Q: What surface does this minibinder cover on its target, an NlpE-like protein from Tenacibaculum?

Target: MKKITLLLLVFTALNCFSQNREGTIFYSSVDRTEETYNINIDIFELHGTEYIEVELFDEKEVKLSSNMATLRFKDKKFFLTYNNEESEVVIQNINLKLKNTNNDLEYPMVKVKLLDENYDVVDFSQRVFY

Starting binder: SEEERERDEVILAAILASLRVLKRRVRYYQERGLEGSPAYRYYDARFRLYAEAYIRLYYKIARYEQ

Predicted structure:
Amino acid sequence: MKKITLLLLVFTALNCFSQNREGTIFYSSVDRTEETYNINIDIFELHGTEYIEVELFDEKEVKLSSNMATLRFKDKKFFLTYNNEESEVVIQNINLKLKNTNNDLEYPMVKVKLLDENYDVVDFSQRVFY
Amino acid sequence: SEEERERDEVILAAILASLRVLKRRVRYYQERGLEGSPAYRYYDARFRLYAEAYIRLYYKIARYEQ
């Protein structure tokens, strides 16, 4: 592929994805250290999202830890409040950290939930680590 | 609403900026015949994901009324 114009990109994607599809969450990376799970996600649509919840499960699907971020939009910018710290974010590059309480987990699962103002789930995604 | 439109426009601009970077990276591997590499597959997959998201959001924004 020698050249791609924006117009060709749009036409190609339209032919493949002509449906009205809603919101996606994708894991760009999930890294485990001795102290933390570092979860990096891309969010492409919000659909009324006010909160982002992250949960860690063991291989038997027992919840081991969770945390919640607050997402706000102000002055054409997104702000994420997580662990009592507010930062400006691009929602295609959100880092969420969970405490690593068990280094012996073989197949932990991470779930990310988008929640509306009523804490109802509007979208979620999950990923098992090996 | 107007706030919803403004949020979507900010997201669309960010996706477009990422698409430009991803296109350059995909092209780098294609020009060298390296489409079999893990790096190419990573960037190509992300390019396709972002392109789909761009189109979906672009047309969502086009349907807003002011």

A: It covers a patch of strands and loops. The binder's first helix lies against target F73, F78, L46, I91 and Q92, while its second covers target F44 and reaches the acidic D42 and E45. None of these binders has been made or tested, so all structures and outcomes are predictions.

Q: If the starting binder acquires E3F, I15N and L49Q, which way does binding move?

A: Upward, by prediction, making this the current lead. Binder F3 keeps the glutamate's contact with target F73. N15 only grazes target F44 and Q92, where isoleucine packed, and Q49 keeps target F44 but loses F26. The binder shifts, bringing its R7 against target L46. These contacts don't clearly explain the gain.

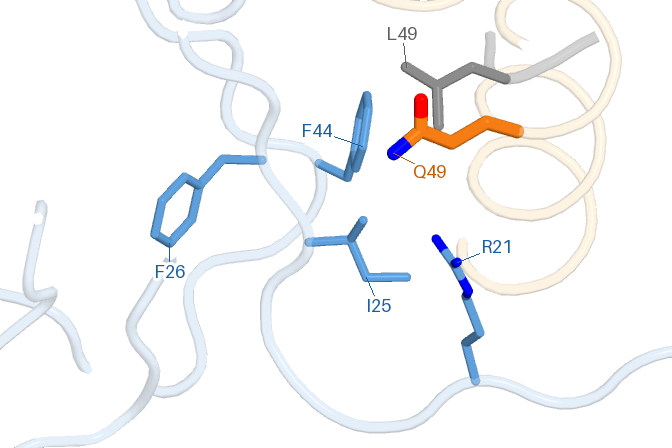
L49Q near target F26 and F44, with the old side chain gray, the new one orange and target residues blue. In every panel, a dashed line is a polar contact in that particular model; the text counts only contacts that most of the models share.

Q: Is it true that F3E and A14G leave binding unaffected?

A: No, predicted binding rises, and this becomes the current lead. The restored glutamate still meets target F73, while G14 has little of alanine's contact with target Q92. The binder resettles, gaining hydrogen bonds from its I11 backbone to target Q92 and from N15 to the backbone of target F44. Glycine may let the first helix sit closer, though neither edit is isolated.

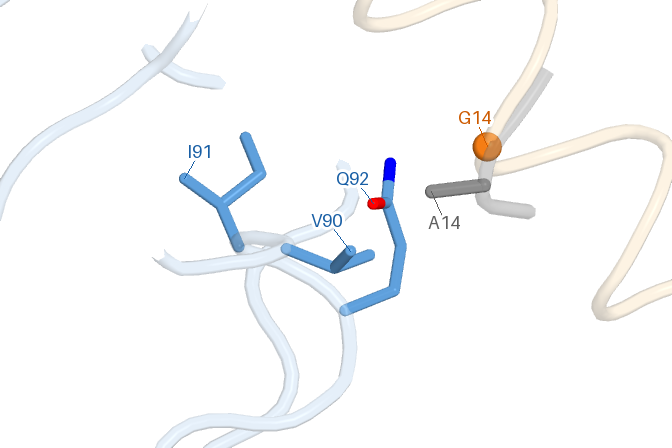
A14G beside target V90, I91 and Q92.

Q: Is binding worse or better with E3W and Q49W?

A: Worse, as modelled. Binder W3 adds a hydrogen bond to the backbone of target F73, and W49 reaches beyond target F44 to G23 and F26. But the binder moves, separating its E6 from target K76 and its R7 from target L46. The bulky rings may buy new contacts at the expense of better ones.

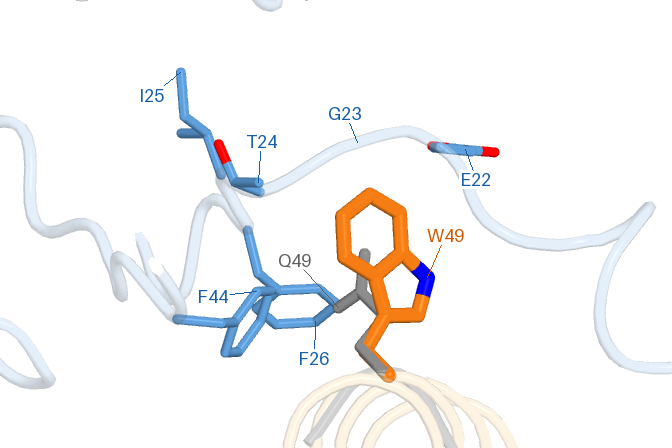
Q49W near target G23, F26 and F44, with the old binder laid onto the new pose.

Q: Does the design with G14A and A53L lose or gain affinity?

A: It is predicted to lose a great deal. Binder A14 brushes target V90 and I91 as well as Q92, and L53 keeps target F44 but trades E45 for F26. The newly gained hydrogen bonds of binder I11 and N15 disappear, suggesting that added bulk at one or both sites holds the helix away.

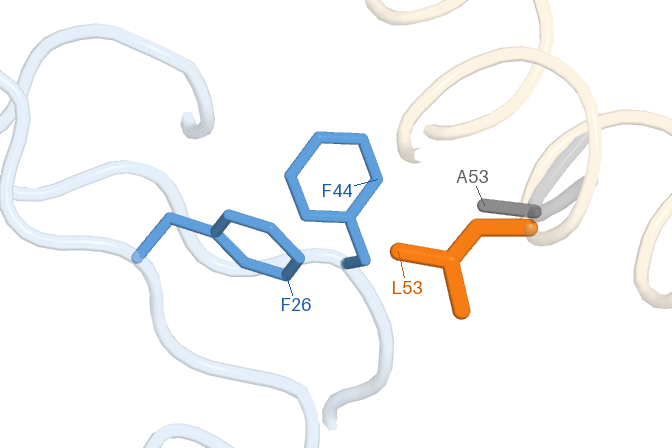
A53L near target F26 and F44, with the old binder laid onto the new pose.

Q: Do E6W, G14D and Q49V undermine what the current lead does well?

A: Yes, severely, in the prediction. In the lead, binder E6 rests against target F73 and K76, G14 skims target Q92, and Q49 meets target F44. The new design cannot be placed reliably, so its contacts are unknown. One possible problem is a charged side chain where glycine had none.

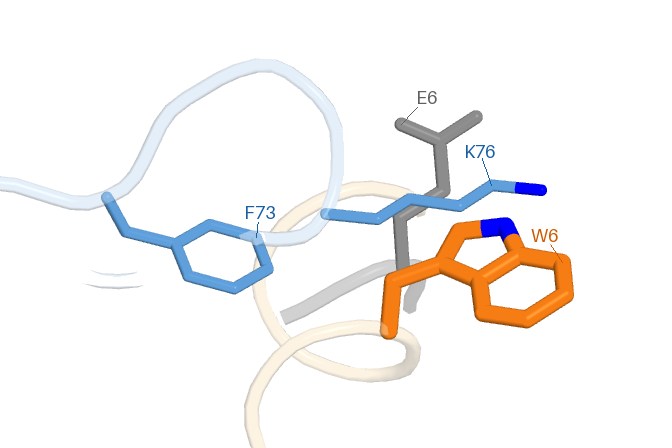
E6W beside target F73 and K76.

Q: True or false: E6L, V10Q and S18V change binding very little.

A: False; computed binding deteriorates sharply, with no dependable placement. In the lead, binder E6 touches target F73 and K76, V10 sits against target F73 and F78, and S18 hardly reaches target Q92. Polar glutamine may suit those aromatic rings poorly, but the other edits could share the blame.

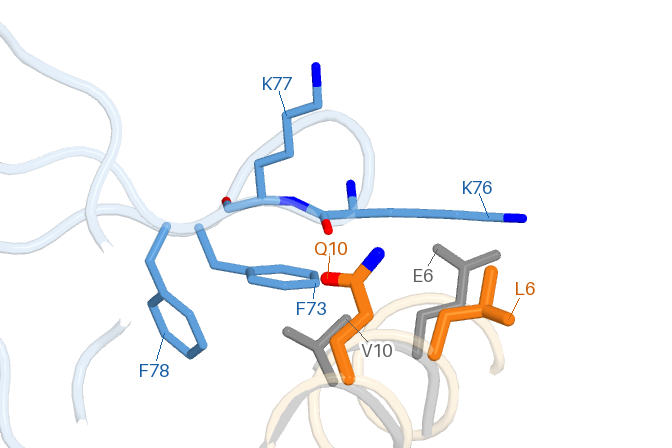
V10Q and E6L near target F73, K76 and F78, laid onto the earlier pose.

Q: Suppose the current lead acquires R46M and Y50H. Where does binding go?

A: Probably nowhere; the prediction is about level, and the lead stays. As the binder shifts, M46 meets target F26 where arginine met Y27. H50 keeps target F44, loses Q92 and hydrogen-bonds to D42, as binder S18 now does too. Gains and losses may cancel.

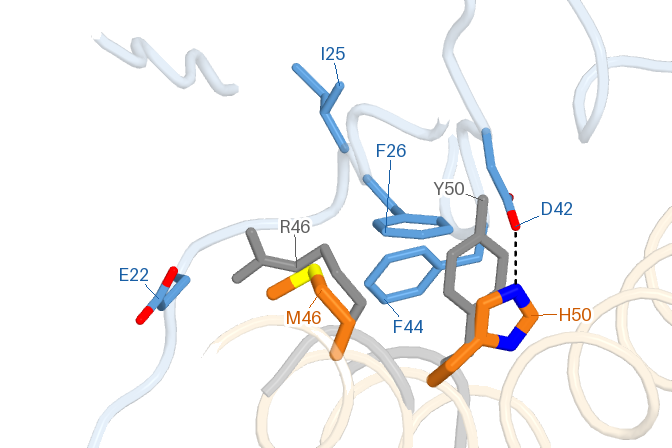
Y50H and R46M near target F26, D42 and F44, with the old binder laid onto the new pose.

Q: Would V10A, N15L and Q49F leave binding unaffected?

A: No, it is expected to drop steeply, and no clear binding arrangement emerges. Alanine offers less than binder V10 to target F73 and F78. Leucine cannot make the side-chain hydrogen bonds of binder N15 to target Q92 and the F44 backbone. Phenylalanine adds bulk where binder Q49 met target F44. Any of these could contribute.

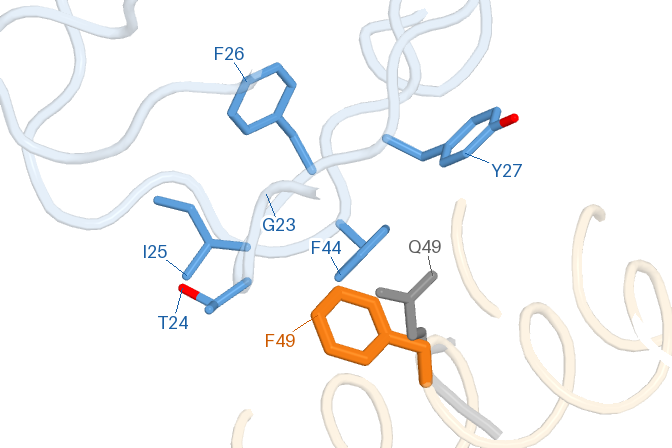
Q49F near target T24, Y27 and F44, laid onto the earlier pose.

Q: Is binding better or worse with E6D, R46M and R56Q?

A: Far worse, by prediction. Binder D6 still contacts target F73 and K76, and M46 still contacts target Y27, but neutral Q56 gives up arginine's salt bridge to target E45. That is the likeliest cause, since R46M also appears in a design that holds level, though R56Q is not isolated.

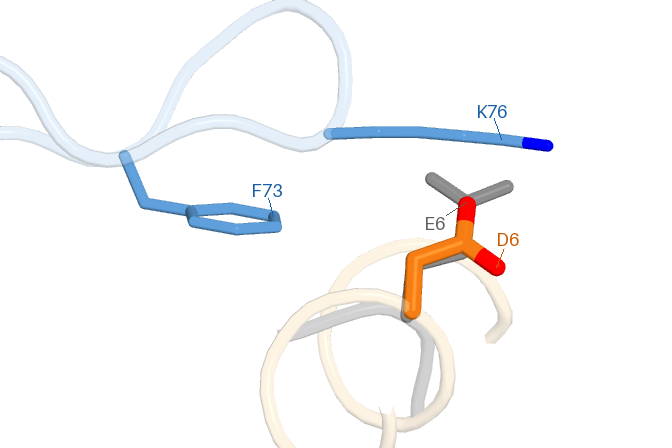
E6D beside target F73 and K76.

Q: With E3W, R46M and A53K, is affinity lost or gained?

A: Much of the predicted affinity is lost. Binder positions 3 and 46 keep their partners, target F73 and Y27. K53 touches target F44, as alanine did, and forms a salt bridge with target E45, while binder R56 loses its own. Lysine seems to displace a useful pairing, although the other edits may matter.

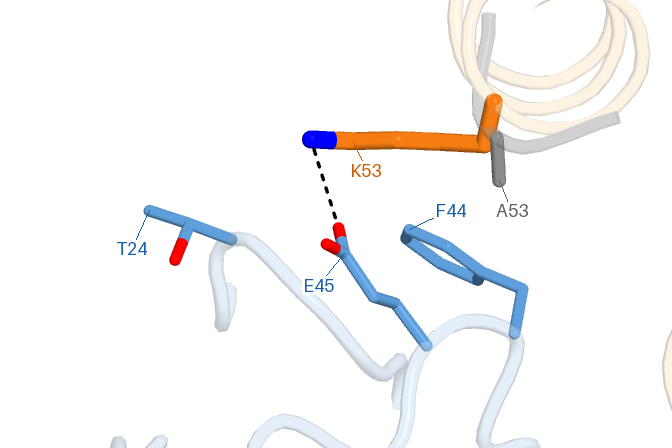
A53K near target T24, F44 and E45.

Q: Do I11N, S18N and Y50K undermine the current lead?

A: Yes, modelled binding falls a long way, and the binder's position is uncertain. In the lead, I11 nestles among target L46, F78 and I91, S18 grazes target Q92, and Y50 lies on target F44 and Q92. Burying polar asparagine in that hydrophobic cluster is plausibly costly, whatever the other edits do.

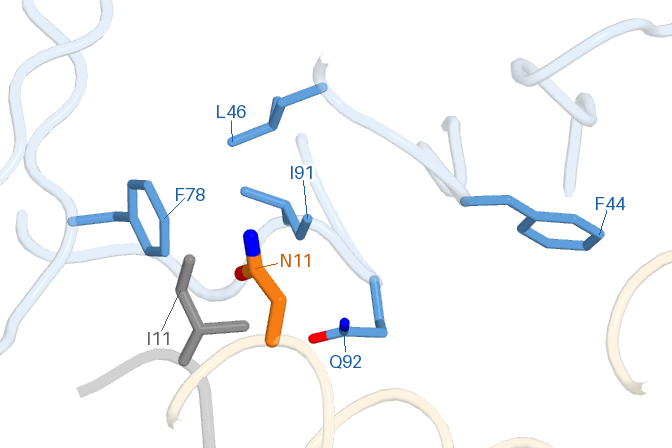
I11N among target L46, F78, I91 and Q92.

Q: True or false: N15R and S18A make little difference.

A: False; predicted binding is far weaker, with no trustworthy pose. Binder S18 has only a glancing contact with target Q92 to lose, whereas N15 hydrogen-bonds to target Q92 and the F44 backbone. Arginine can donate hydrogen bonds too, but may be too long for this site.

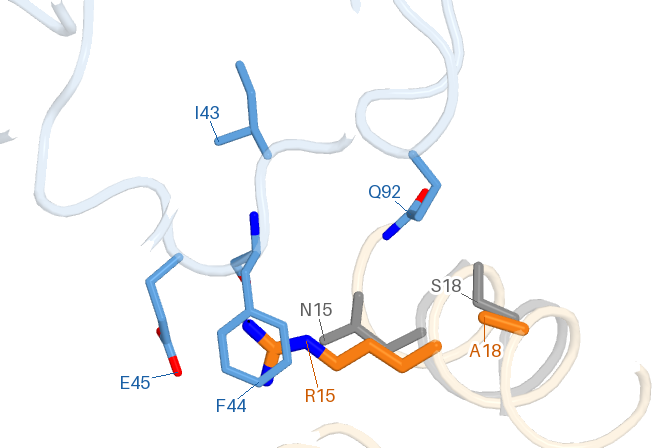
N15R and S18A near target F44, E45 and Q92.

Q: If the current lead takes on K23R and Y50R, which way does binding move?

A: Upward, according to the prediction, and this becomes the current lead. Binder R50 keeps tyrosine's contact with target F44, leaves Q92 and adds a salt bridge to D42. Binder Q49 gains hydrogen bonds to target Y27 and the T24 backbone. Position 23 has no consistent target contact before or after, so Y50R is the likelier, though unproven, contributor.

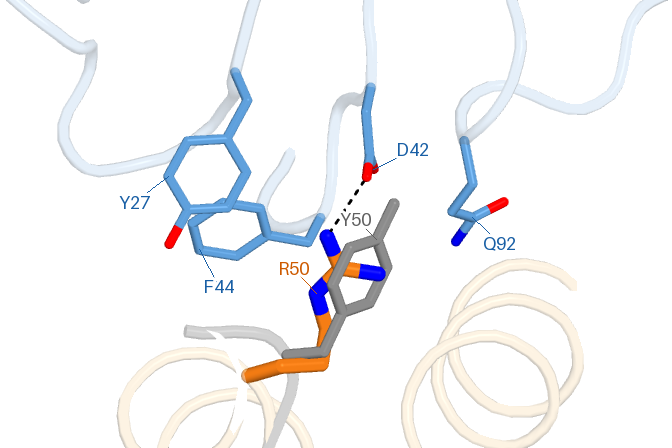
Y50R near target Y27, D42, F44 and Q92.

Q: Is binding unaffected by N15E and R46S?

A: No, computed binding drops greatly, and the design finds no reliable position. Unlike binder N15, charged glutamate has no side-chain donor to offer the backbone of target F44. Serine cannot keep the salt bridge that binder R46 now makes with target D42, and probably falls short of Y27. Either loss could matter.

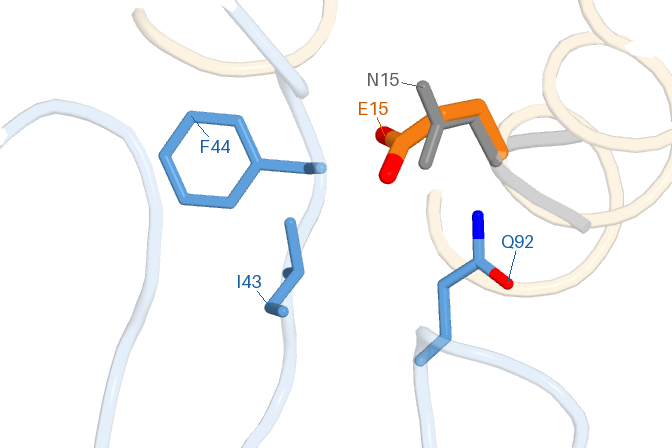
N15E near target I43, F44 and Q92, laid onto the earlier pose.

Q: Is binding worse or better with G14F and Q49A?

A: Much worse, as modelled, with a pose too uncertain to read. Phenylalanine puts a large ring where binder G14 passes target Q92, and alanine removes the amide linking binder Q49 to target T24 and Y27. Crowding and lost hydrogen bonds are both plausible causes.

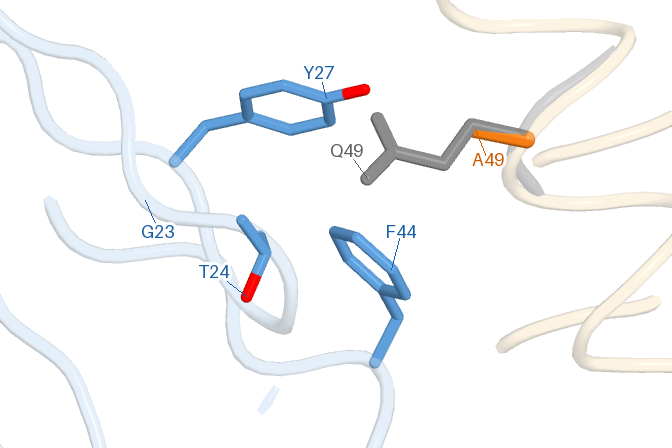
Q49A near target T24, Y27 and F44, laid onto the earlier pose.

Q: Does the design with R7Q and A53N lose or gain affinity?

A: It loses heavily in the prediction. Binder Q7 keeps target F73 and F78 but lacks arginine's contact with L46, and N53 keeps target F44 but loses E45. The binder shifts, and its Q49 loses the bonds to target T24 and Y27, so the damage may spread beyond the edited sites.

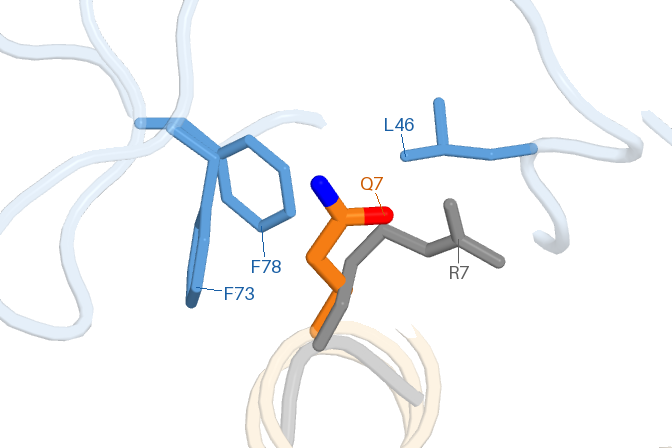
R7Q near target L46, F73 and F78, with the old binder laid onto the new pose.

Q: Which design is best overall?

A: The one carrying A14G, I15N, K23R, L49Q and Y50R. It is predicted to bind far better than the start, with a confidently modelled interface.

Final binder: SEEERERDEVILAGNLASLRVLRRRVRYYQERGLEGSPAYRYYDARFRQRAEAYIRLYYKIARYEQ

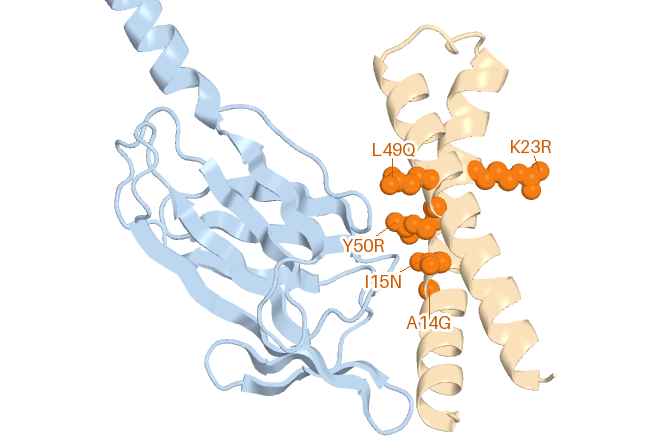
The final complex, with the target pale blue, the binder pale orange and side chains that differ from the start as orange spheres.

Q: What does this target want from a binder?

A: On the binder's first helix, the predictions favor hydrophobic V10 and I11, flanked by the long side chains of E3, E6 and R7, over the patch formed by target L46, F73, F78 and I91. They also favor glycine at binder position 14 and a short amide at 15, which can hydrogen-bond to target Q92 and the F44 backbone.

On the second helix, they favor arginines at 46 and 50 for target D42, and at 56 for target E45. Binder Q49 supplies an amide for target T24 and Y27, and small A53 fits against target F44.

They argue against added bulk at binder positions 14 and 53, polar residues at 10 and 11, replacing N15, and losing the R56 salt bridge. Because every design combines edits, each preference remains an inference.